# Side-chain edits in a minibinder against a *Ferroacidibacillus* phosphatase-domain protein

The starting design is a helical, 74-residue minibinder that rests its first two helices against a mostly helical patch of the target, the phosphotyrosine protein phosphatase I domain-containing protein of *Ferroacidibacillus organovorans*. All structures and binding outcomes here come from computation, not experiment.

Target sequence: MYRILVVCTGNTCRSPLASILLEEAFRRKGLAEQVVVDSAGISAARGQPISDGAKQSLDKRGLEAAAKRHRSKPVEHRDLSLVDLILVMTRQHKLALLADAPETLDKVYTLREYVMLDRPVDEEEALDIADPFGTSSAAYEKVAAELETLCEEIAERIARQLGKE

Starting design: SKYEDRVILAEALVKFIEVTGDKDRLARFVREVSSILRIDKKFTDGVVDGIGALPPEERKAYAEAQARKDEAQQ

The two are predicted to dock like this:
Amino acid sequence: MYRILVVCTGNTCRSPLASILLEEAFRRKGLAEQVVVDSAGISAARGQPISDGAKQSLDKRGLEAAAKRHRSKPVEHRDLSLVDLILVMTRQHKLALLADAPETLDKVYTLREYVMLDRPVDEEEALDIADPFGTSSAAYEKVAAELETLCEEIAERIARQLGKE
Amino acid sequence: SKYEDRVILAEALVKFIEVTGDKDRLARFVREVSSILRIDKKFTDGVVDGIGALPPEERKAYAEAQARKDEAQQ
């Protein structure tokens, strides 16, 4: 079982969006029984539902049931040790994890960084996913579309790693 | 400030030294954290070289001393 943890700050917007999109990408590749995708937040309360904007974007993609089931939770050290890959939204998320749990060095990446592992990245903006919180439904959808593209690329890379297509 | 960022790096390095004695992993950690914090290459290379030149048992004390030095210069 390959285990992925997706992390943002509050675990109500970007990380549940990304984790649900990534899980669906694995399902479409026939990998639902081989890969587990979960999400958490660096500063999350436990038990909060997904934000309305993120839910709306998932509903447009037929993923409302997964969105409705989501409950926020904080990142915990034992969870970090159990996963094979940690995907974060921003370089600051990556710093927070490395500063607090440096043992994660070899498995923590931003989503953008992960898809670009064999290329140099020069700009902070090239590595970060914007926080749509408190903004328009159009901003949430822009982030969702961006995450969907990245998650498809991530799923493809991991499928090749696992010997599947 | 640049000194605050250097303190963040040094304190994180102290924790990572407890995780591994592998020089290559220590160097990669220093470079990753420095890149995020935008710490200059010359300073970063100095930290990597300085830590790498020490036997494992001396590295934590060295990183702690560097953190105190950078705090004093804020």
């Amino acid at each position: 079982m390959y285990r992925i943890l997706v992390v943002c700050t509050g675990n109500t917007c970007r990380s549940p969006l990304a984790s649900i999109l990534l899980e669906e990408a694995f399902r479409r590749k026939g990998l639902a029984e081989q890969v587990v995708v979960d999400s958490a937040g660096i500063s999350a309360a436990r038990g909060q539902p997904i934000s309305d904007g993120a839910k709306q974007s998932l509903d447009k993609r037929g993923l409302e049931a997964a969105a409705k089931r989501h409950r926020s939770k904080p990142v915990e050290h034992r969870d970090l040790s159990l996963v094979d890959l940690i995907l974060v939204m921003t370089r600051q998320h990556k710093l927070a994890l490395l500063a607090d749990a440096p043992e994660t060095l070899d498995k923590v990446y931003t989503l953008r960084e992960y898809v670009m592992l064999d290329r140099p990245v020069d700009e902070e903006e090239a590595l970060d996913i914007a926080d749509p919180f408190g903004t328009s439904s159009a901003a949430y959808e822009k982030v969702a579309a961006e995450l969907e593209t990245l998650c498809e690329e991530i799923a493809e890379r991991i499928a090749r790693q696992l010997g599947k297509e | 400030s640049k000194y605050e960022d250097r303190v963040i790096l040094a304190e994180a390095l102290v924790k990572f030294i407890e995780v591994t004695g592998d020089k290559d992993r220590l160097a990669r950690f220093v470079r990753e954290v420095s890149s995020i914090l935008r710490i200059d290459k010359k300073f970063t290379d100095g930290v990597v070289d300085g830590i790498g030149a020490l036997p494992p048992e001396e590295r934590k004390a060295y990183a702690e001393a560097q953190a105190r030095k950078d705090e004093a210069q804020q």

Every edit is in the binder, and every residue numbered above 74 belongs to the target. On binder helix 1, A12, F16 and V19 cover target A99, P102, E103 and L105. On helix 2, F29, V33, I36 and L37 extend this nonpolar surface over target L95 and L98. Salt bridges around it join binder K15 to D100, R25 and R28 to D106, E32 to K94, and R38 to E124.

Each variant is made from the best design so far, called the template, and compared with it. Edits carry forward only when a variant becomes the template.

## 1. R28K and E32D

In helix 2, R28 pairs with target D106 and hydrogen-bonds to the L105 backbone, E32 pairs with K94, and both lean on L105. Swap in R28K and E32D, and the design ends up a much weaker predicted binder.

K28 keeps only the packing against L105, D32 merely grazes that residue, and binder R38 now lies near the like-charged R91. Preserving charge seems insufficient when the shorter side chains miss their partners.

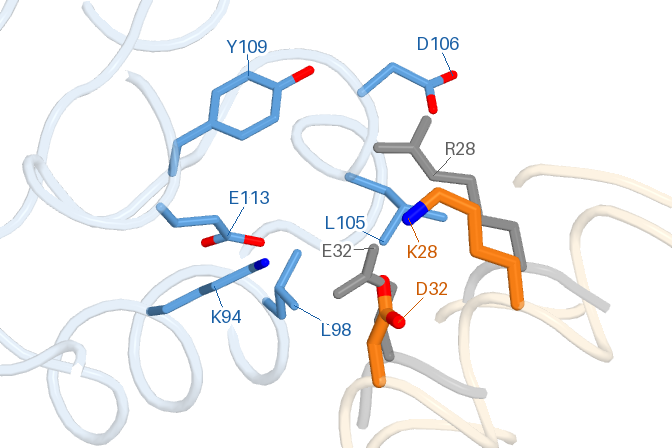
R28K and E32D near target K94, L105 and D106, with old side chains gray, new ones orange and target residues blue. Here and below, any dashes link polar atoms that lie close in one sampled model; the text counts only contacts that most of the models share.

## 2. F29M and I36V

F29 lies against target L98, P102 and L105, while I36, farther along helix 2, meets R91, K94 and L95. The predicted effect of F29M and I36V on binding is strongly negative.

The variant cannot be placed reliably on the target. Both replacements remain nonpolar, so lost shape and bulk may be responsible.

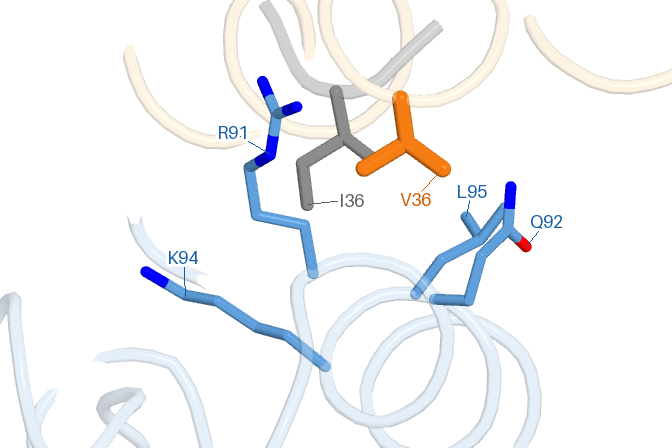
I36V beside target R91, Q92, K94 and L95.

## 3. I36A and L37V

I36 and L37 share target L95, and I36 also reaches R91 and K94. Built from the template, the I36A/L37V variant is modelled as by far the weaker binder.

No dependable binding mode emerges. Trimming both side chains probably leaves the end of helix 2 too little surface to cover L95.

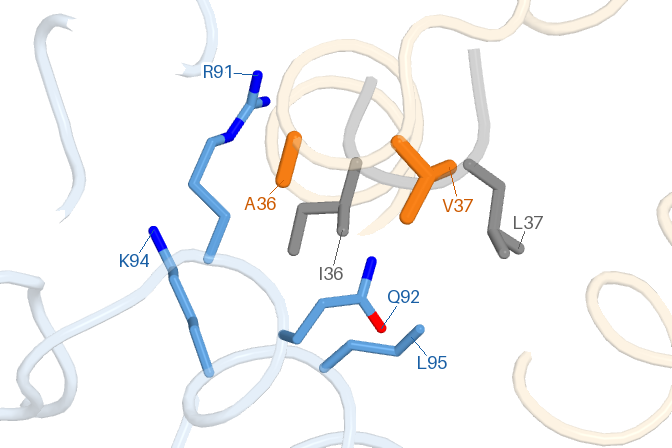
I36A and L37V overlaid on the template's pose, near target R91, K94 and L95.

## 4. A12V and R25I

A12 in helix 1 sits against target A99, and R25 in helix 2 forms a salt bridge with D106. For A12V with R25I, binding is expected to fall sharply.

V12 still meets A99, whereas I25 loses the bridge and only brushes L105. Either branched side chain might fit its helical site poorly, but their effects cannot be separated.

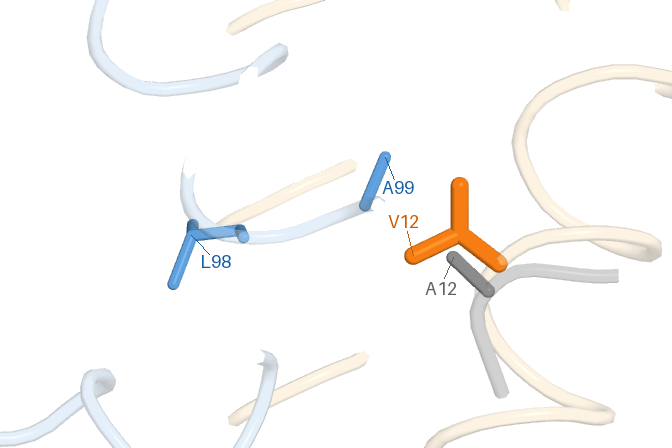
A12V beside target L98 and A99.

## 5. E11R, R38E and Y62W

Loop residue R38 pairs with target E124, while E11 in helix 1 and Y62 in helix 4 make no lasting contact with the target. Set against the template, the E11R/R38E/Y62W variant is judged better in predicted binding, and it becomes the template.

None of the new residues engages the target steadily, so contacts do not explain the gain. The E124 bridge appears dispensable in this combination.

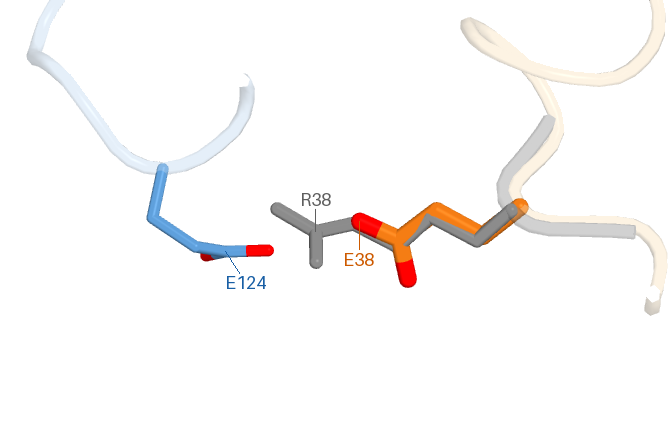
R38E shown with target E124.

## 6. R28D and L37Q

R28 rests on target L105 and pairs with D106, while L37 covers L95. If R28D and L37Q are made, binding is predicted to be far poorer.

The binder's placement becomes uncertain. Plausibly, D28 repels D106, and the polar Q37 makes a poor partner for leucine.

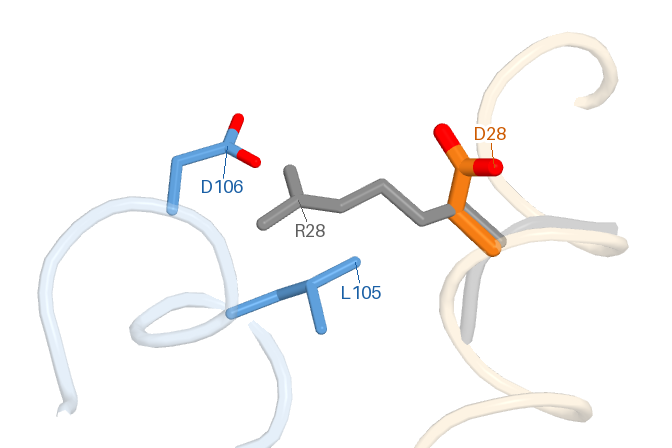
R28D near target L105 and D106.

## 7. A12S and K15Q

In helix 1, A12 touches target A99, while K15 lies along P102 and holds D100 through a salt bridge and a backbone hydrogen bond. Swap in A12S and K15Q, and the modelled binder ends up much weaker.

S12 only skims A99, and Q15 has just glancing contact with A99, D100 and P102. Neutral glutamine cannot replace the salt bridge, and serine's hydroxyl may suit a nonpolar contact poorly.

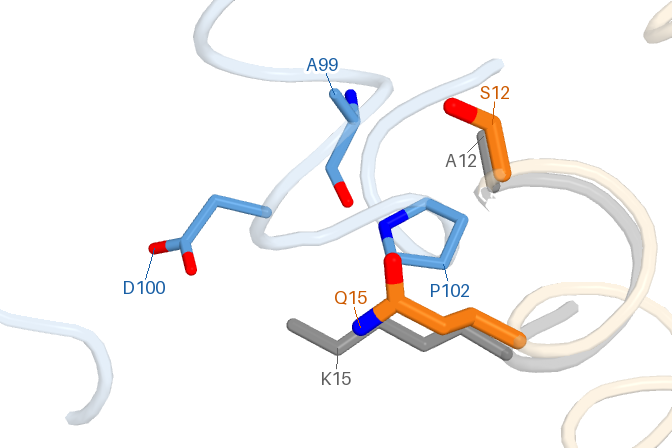
K15Q and A12S facing target A99, D100 and P102.

## 8. I8Q and I36W

I8 in helix 1 grazes target L95, and I36 nestles among R91, K94 and L95. The computed effect of I8Q and I36W on binding is heavily negative.

No trustworthy arrangement of the complex is found. Tryptophan may be too large for the space at 36, although added polarity at 8 could also contribute.

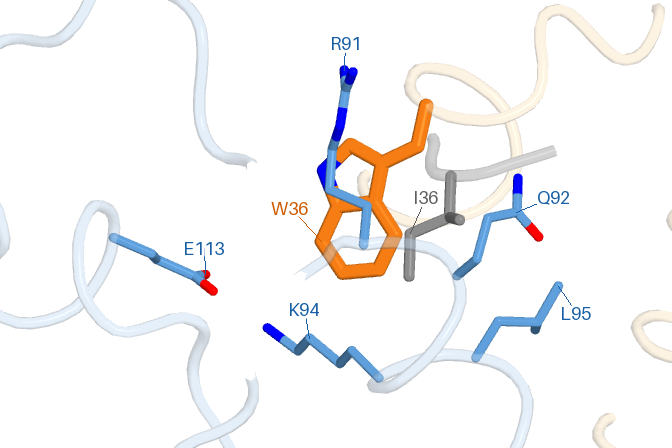
I36W among target R91, K94, L95 and E113.

## 9. E4A and I8L

Early in helix 1, E4 has no persistent target partner, and I8 only just reaches L95. Derived from the template, the E4A/I8L variant is predicted to be the stronger binder, and both edits carry forward.

A4 likewise lacks a partner, while L8 lightly touches A99 as well as L95. That small change hardly explains the gain. Alanine and leucine both favor helices, so a steadier helix 1 is one possibility.

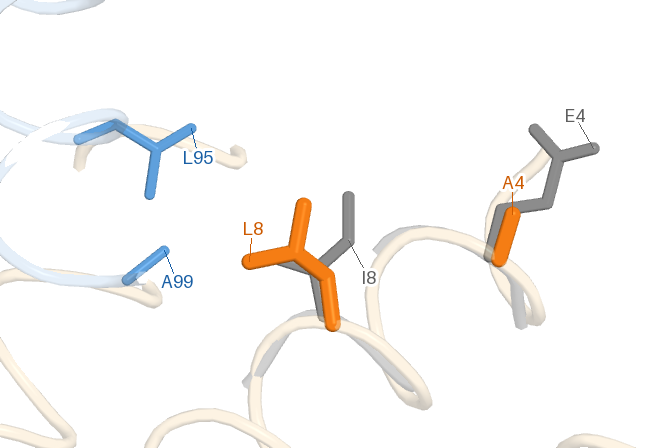
I8L and E4A shown with target L95 and A99.

## 10. A10F and F16M

In helix 1, A10 makes no regular target contact, whereas F16 presses on P102 and L105. For A10F with F16M, the model expects binding to drop steeply.

The complex is too uncertain for its contacts to be read. A bulky ring at 10 might disturb the binder's own packing, but this variant isolates neither edit.

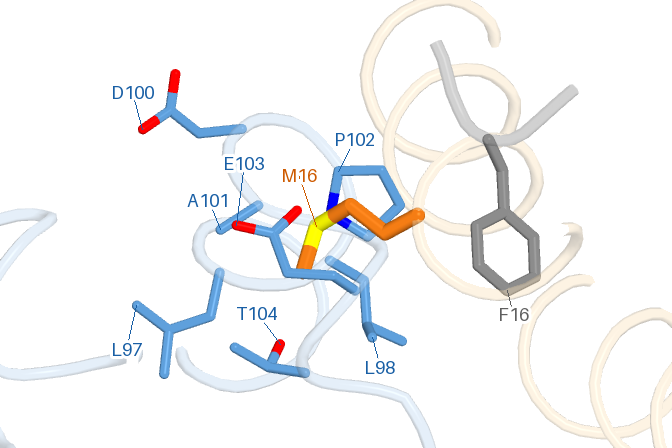
F16M superimposed on the template's pose, near target L98, P102 and E103.

## 11. L8S, A12G and S35E

L8 brushes target L95 and A99, A12 sits on A99, and S35 in helix 2 hydrogen-bonds to R91. Compared with the template, the L8S/A12G/S35E variant is judged far worse in computed binding.

S8 and E35 hold no stable contact, G12 only skims P102, and binder V33 loses its packing against L98. Glutamate thus gains no bridge to R91, while serine and glycine remove nonpolar surface and may loosen helix 1.

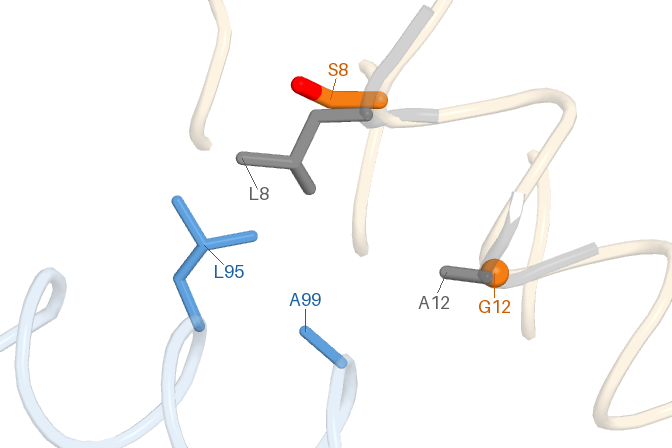
A12G and L8S near target L95 and A99.

## 12. F16M and R25A

F16 covers target P102 and L105, and R25 pairs with D106. If F16M and R25A are made, binding is expected to be better, so this variant takes over as the template.

M16 retains P102, and A25 faintly touches L105. Binder E32 gains packing against K94 and L105, while R28 leaves L105 but stays paired with D106. The smaller side chains may let helix 2 settle differently. Since F16M is tolerated here, suspicion in variant 10 shifts toward A10F.

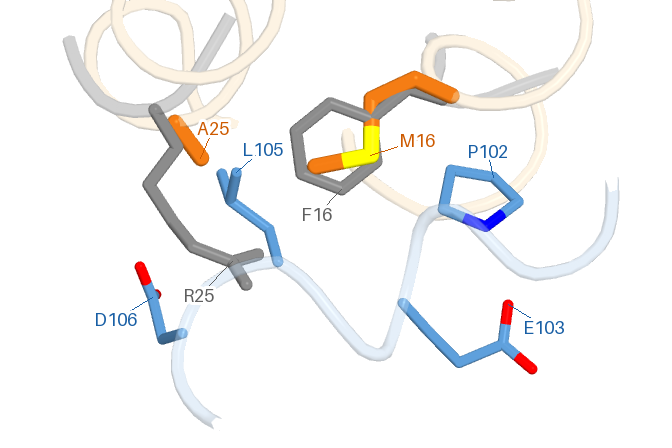
F16M and R25A with target P102, E103, L105 and D106.

## 13. K15L, A25N and F29A

K15 engages target D100 and P102, A25 grazes L105, and F29 spans L98, P102 and L105. Swap in K15L, A25N and F29A, and the design ends up a far weaker binder in the prediction.

It finds no well-defined position on the target. Removing a central ring together with a charged partner for D100 probably undermines both the core and the rim of the interface.

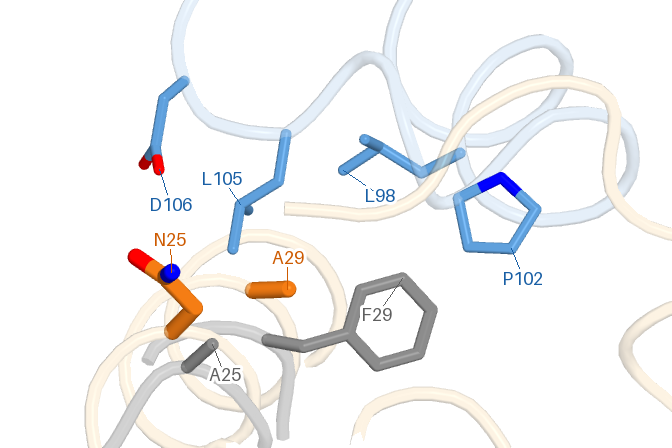
F29A and A25N laid onto the template's pose, with target L98, P102, L105 and D106.

## 14. S35A and L37P

Near the end of helix 2, S35 hydrogen-bonds to target R91 and L37 leans on L95. The modelled effect of S35A and L37P on binding is sharply negative.

The docking is unreliable. Alanine lacks the bonding hydroxyl, and proline may distort the helical turn that faces L95.

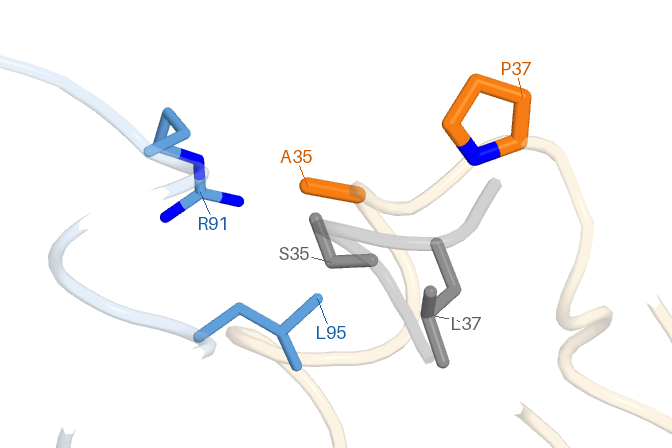
L37P and S35A overlaid on the template's pose, beside target R91 and L95.

## 15. R28F, F29M and V33Q

Along helix 2, R28 pairs with target D106, F29 covers L98, P102 and L105, and V33 also meets L98. Made from the template, the R28F/F29M/V33Q variant is predicted to be much the weaker binder.

No convincing complex results. Likely contributors are the lost charge at 28, the missing ring at 29 and a polar amide facing L98.

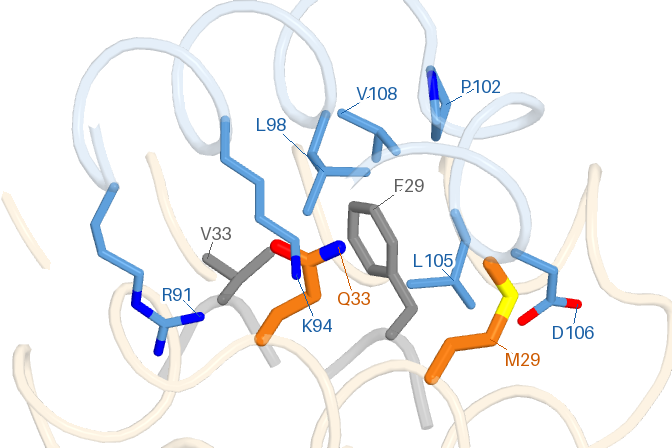
V33Q and F29M placed on the template's pose, near target K94, L98, P102 and L105.

## 16. A12D, F29I and I36V

A12 contacts target A99, F29 lies across L98, P102 and L105, and I36 abuts R91, K94 and L95. For A12D, F29I and I36V together, binding is expected to fall a long way.

The binder's orientation is unresolved. A charge against A99 and reduced bulk along helix 2 could each weaken the nonpolar interface.

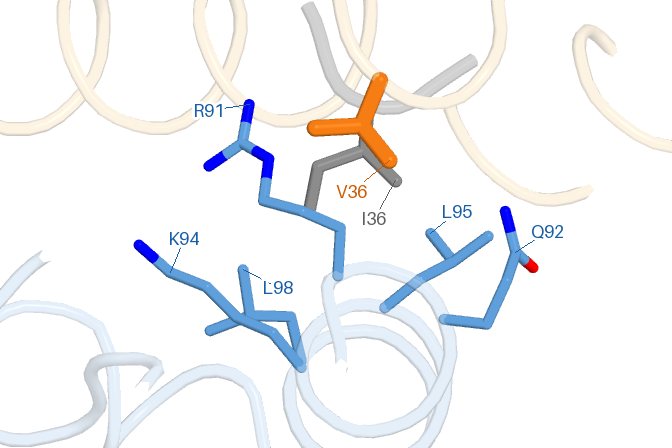
I36V superimposed on the template's pose, with target R91, K94, L95 and L98.

## 17. V19M and F29L

V19 in helix 1 rests against target E103, and F29 against L98, P102 and L105. Assessed against the template, the V19M/F29L variant is judged much worse in predicted binding.

New contacts cannot be assigned with confidence. Leucine may fail to reproduce the broad, flat face of phenylalanine, though the longer M19 could also interfere.

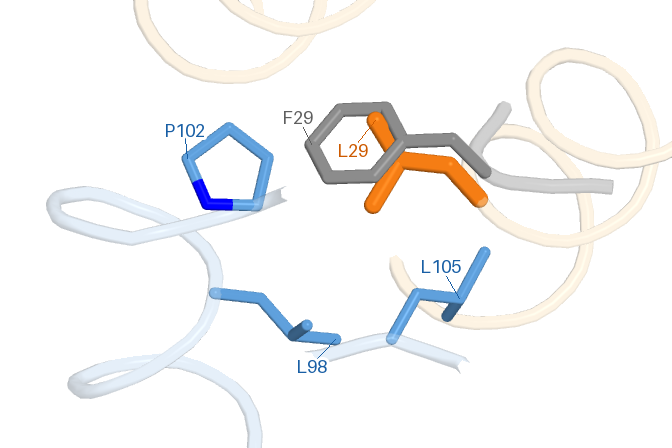
F29L beside target L98, P102 and L105.

## 18. A12D and R28M

A12 faces target A99, and R28 supplies the remaining salt bridge to D106. If A12D and R28M are made, binding is predicted to be much poorer.

The model settles on no reliable placement. Burying aspartate against A99 is probably costly, and methionine cannot balance the charge of D106.

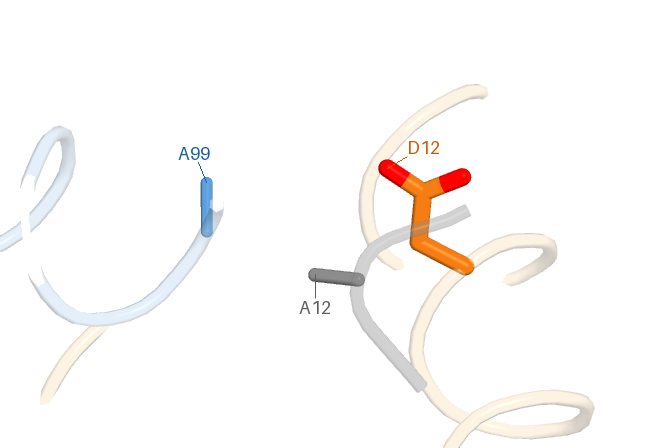
A12D laid onto the template's pose, next to target A99.

## The final design and what the target favors

The best design is variant 12, which carries E4A, I8L, E11R, F16M, R25A, R38E and Y62W. Its predicted binding is far better than that of the starting design, and its interface is modelled with confidence.

Final design: SKYADRVLLARALVKMIEVTGDKDALARFVREVSSILEIDKKFTDGVVDGIGALPPEERKAWAEAQARKDEAQQ

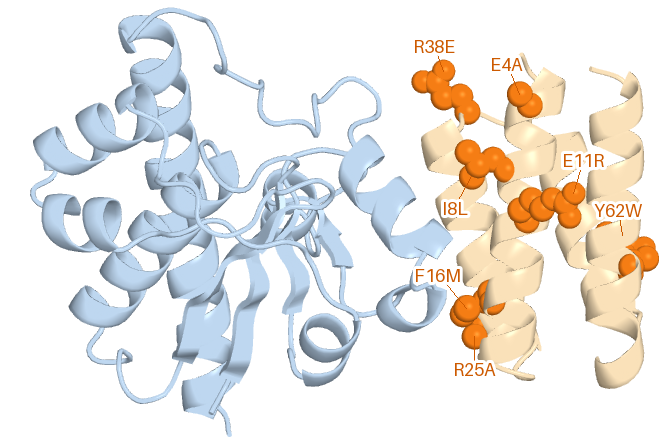
The whole final complex, with the target pale blue, the binder pale orange and side chains that differ from the start as orange spheres.

The predictions favor a closely fitted nonpolar core. On the binder, this means phenylalanine at 29 over target L98, P102 and L105, isoleucine at 36 against R91, K94 and L95, and a small alanine at 12 against A99. Medium-sized nonpolar side chains complete the surface, with L8 and L37 on target L95, V33 on L98, M16 on P102 and V19 on E103.

At the rim, they favor long, complementary charges: binder K15 for D100, R28 for D106, and E32 for R91 and K94, despite the nearby target E113. Binder S35 adds a hydrogen bond to R91. The original salt bridges from positions 25 and 38 appear expendable.

Because every variant combines edits, these preferences are inferences. Taken together, the predictions argue against replacing the ring at 29, resizing 36, putting polar groups or proline into the nonpolar face, and shortening or neutralizing the charged side chains at 15, 28 and 32.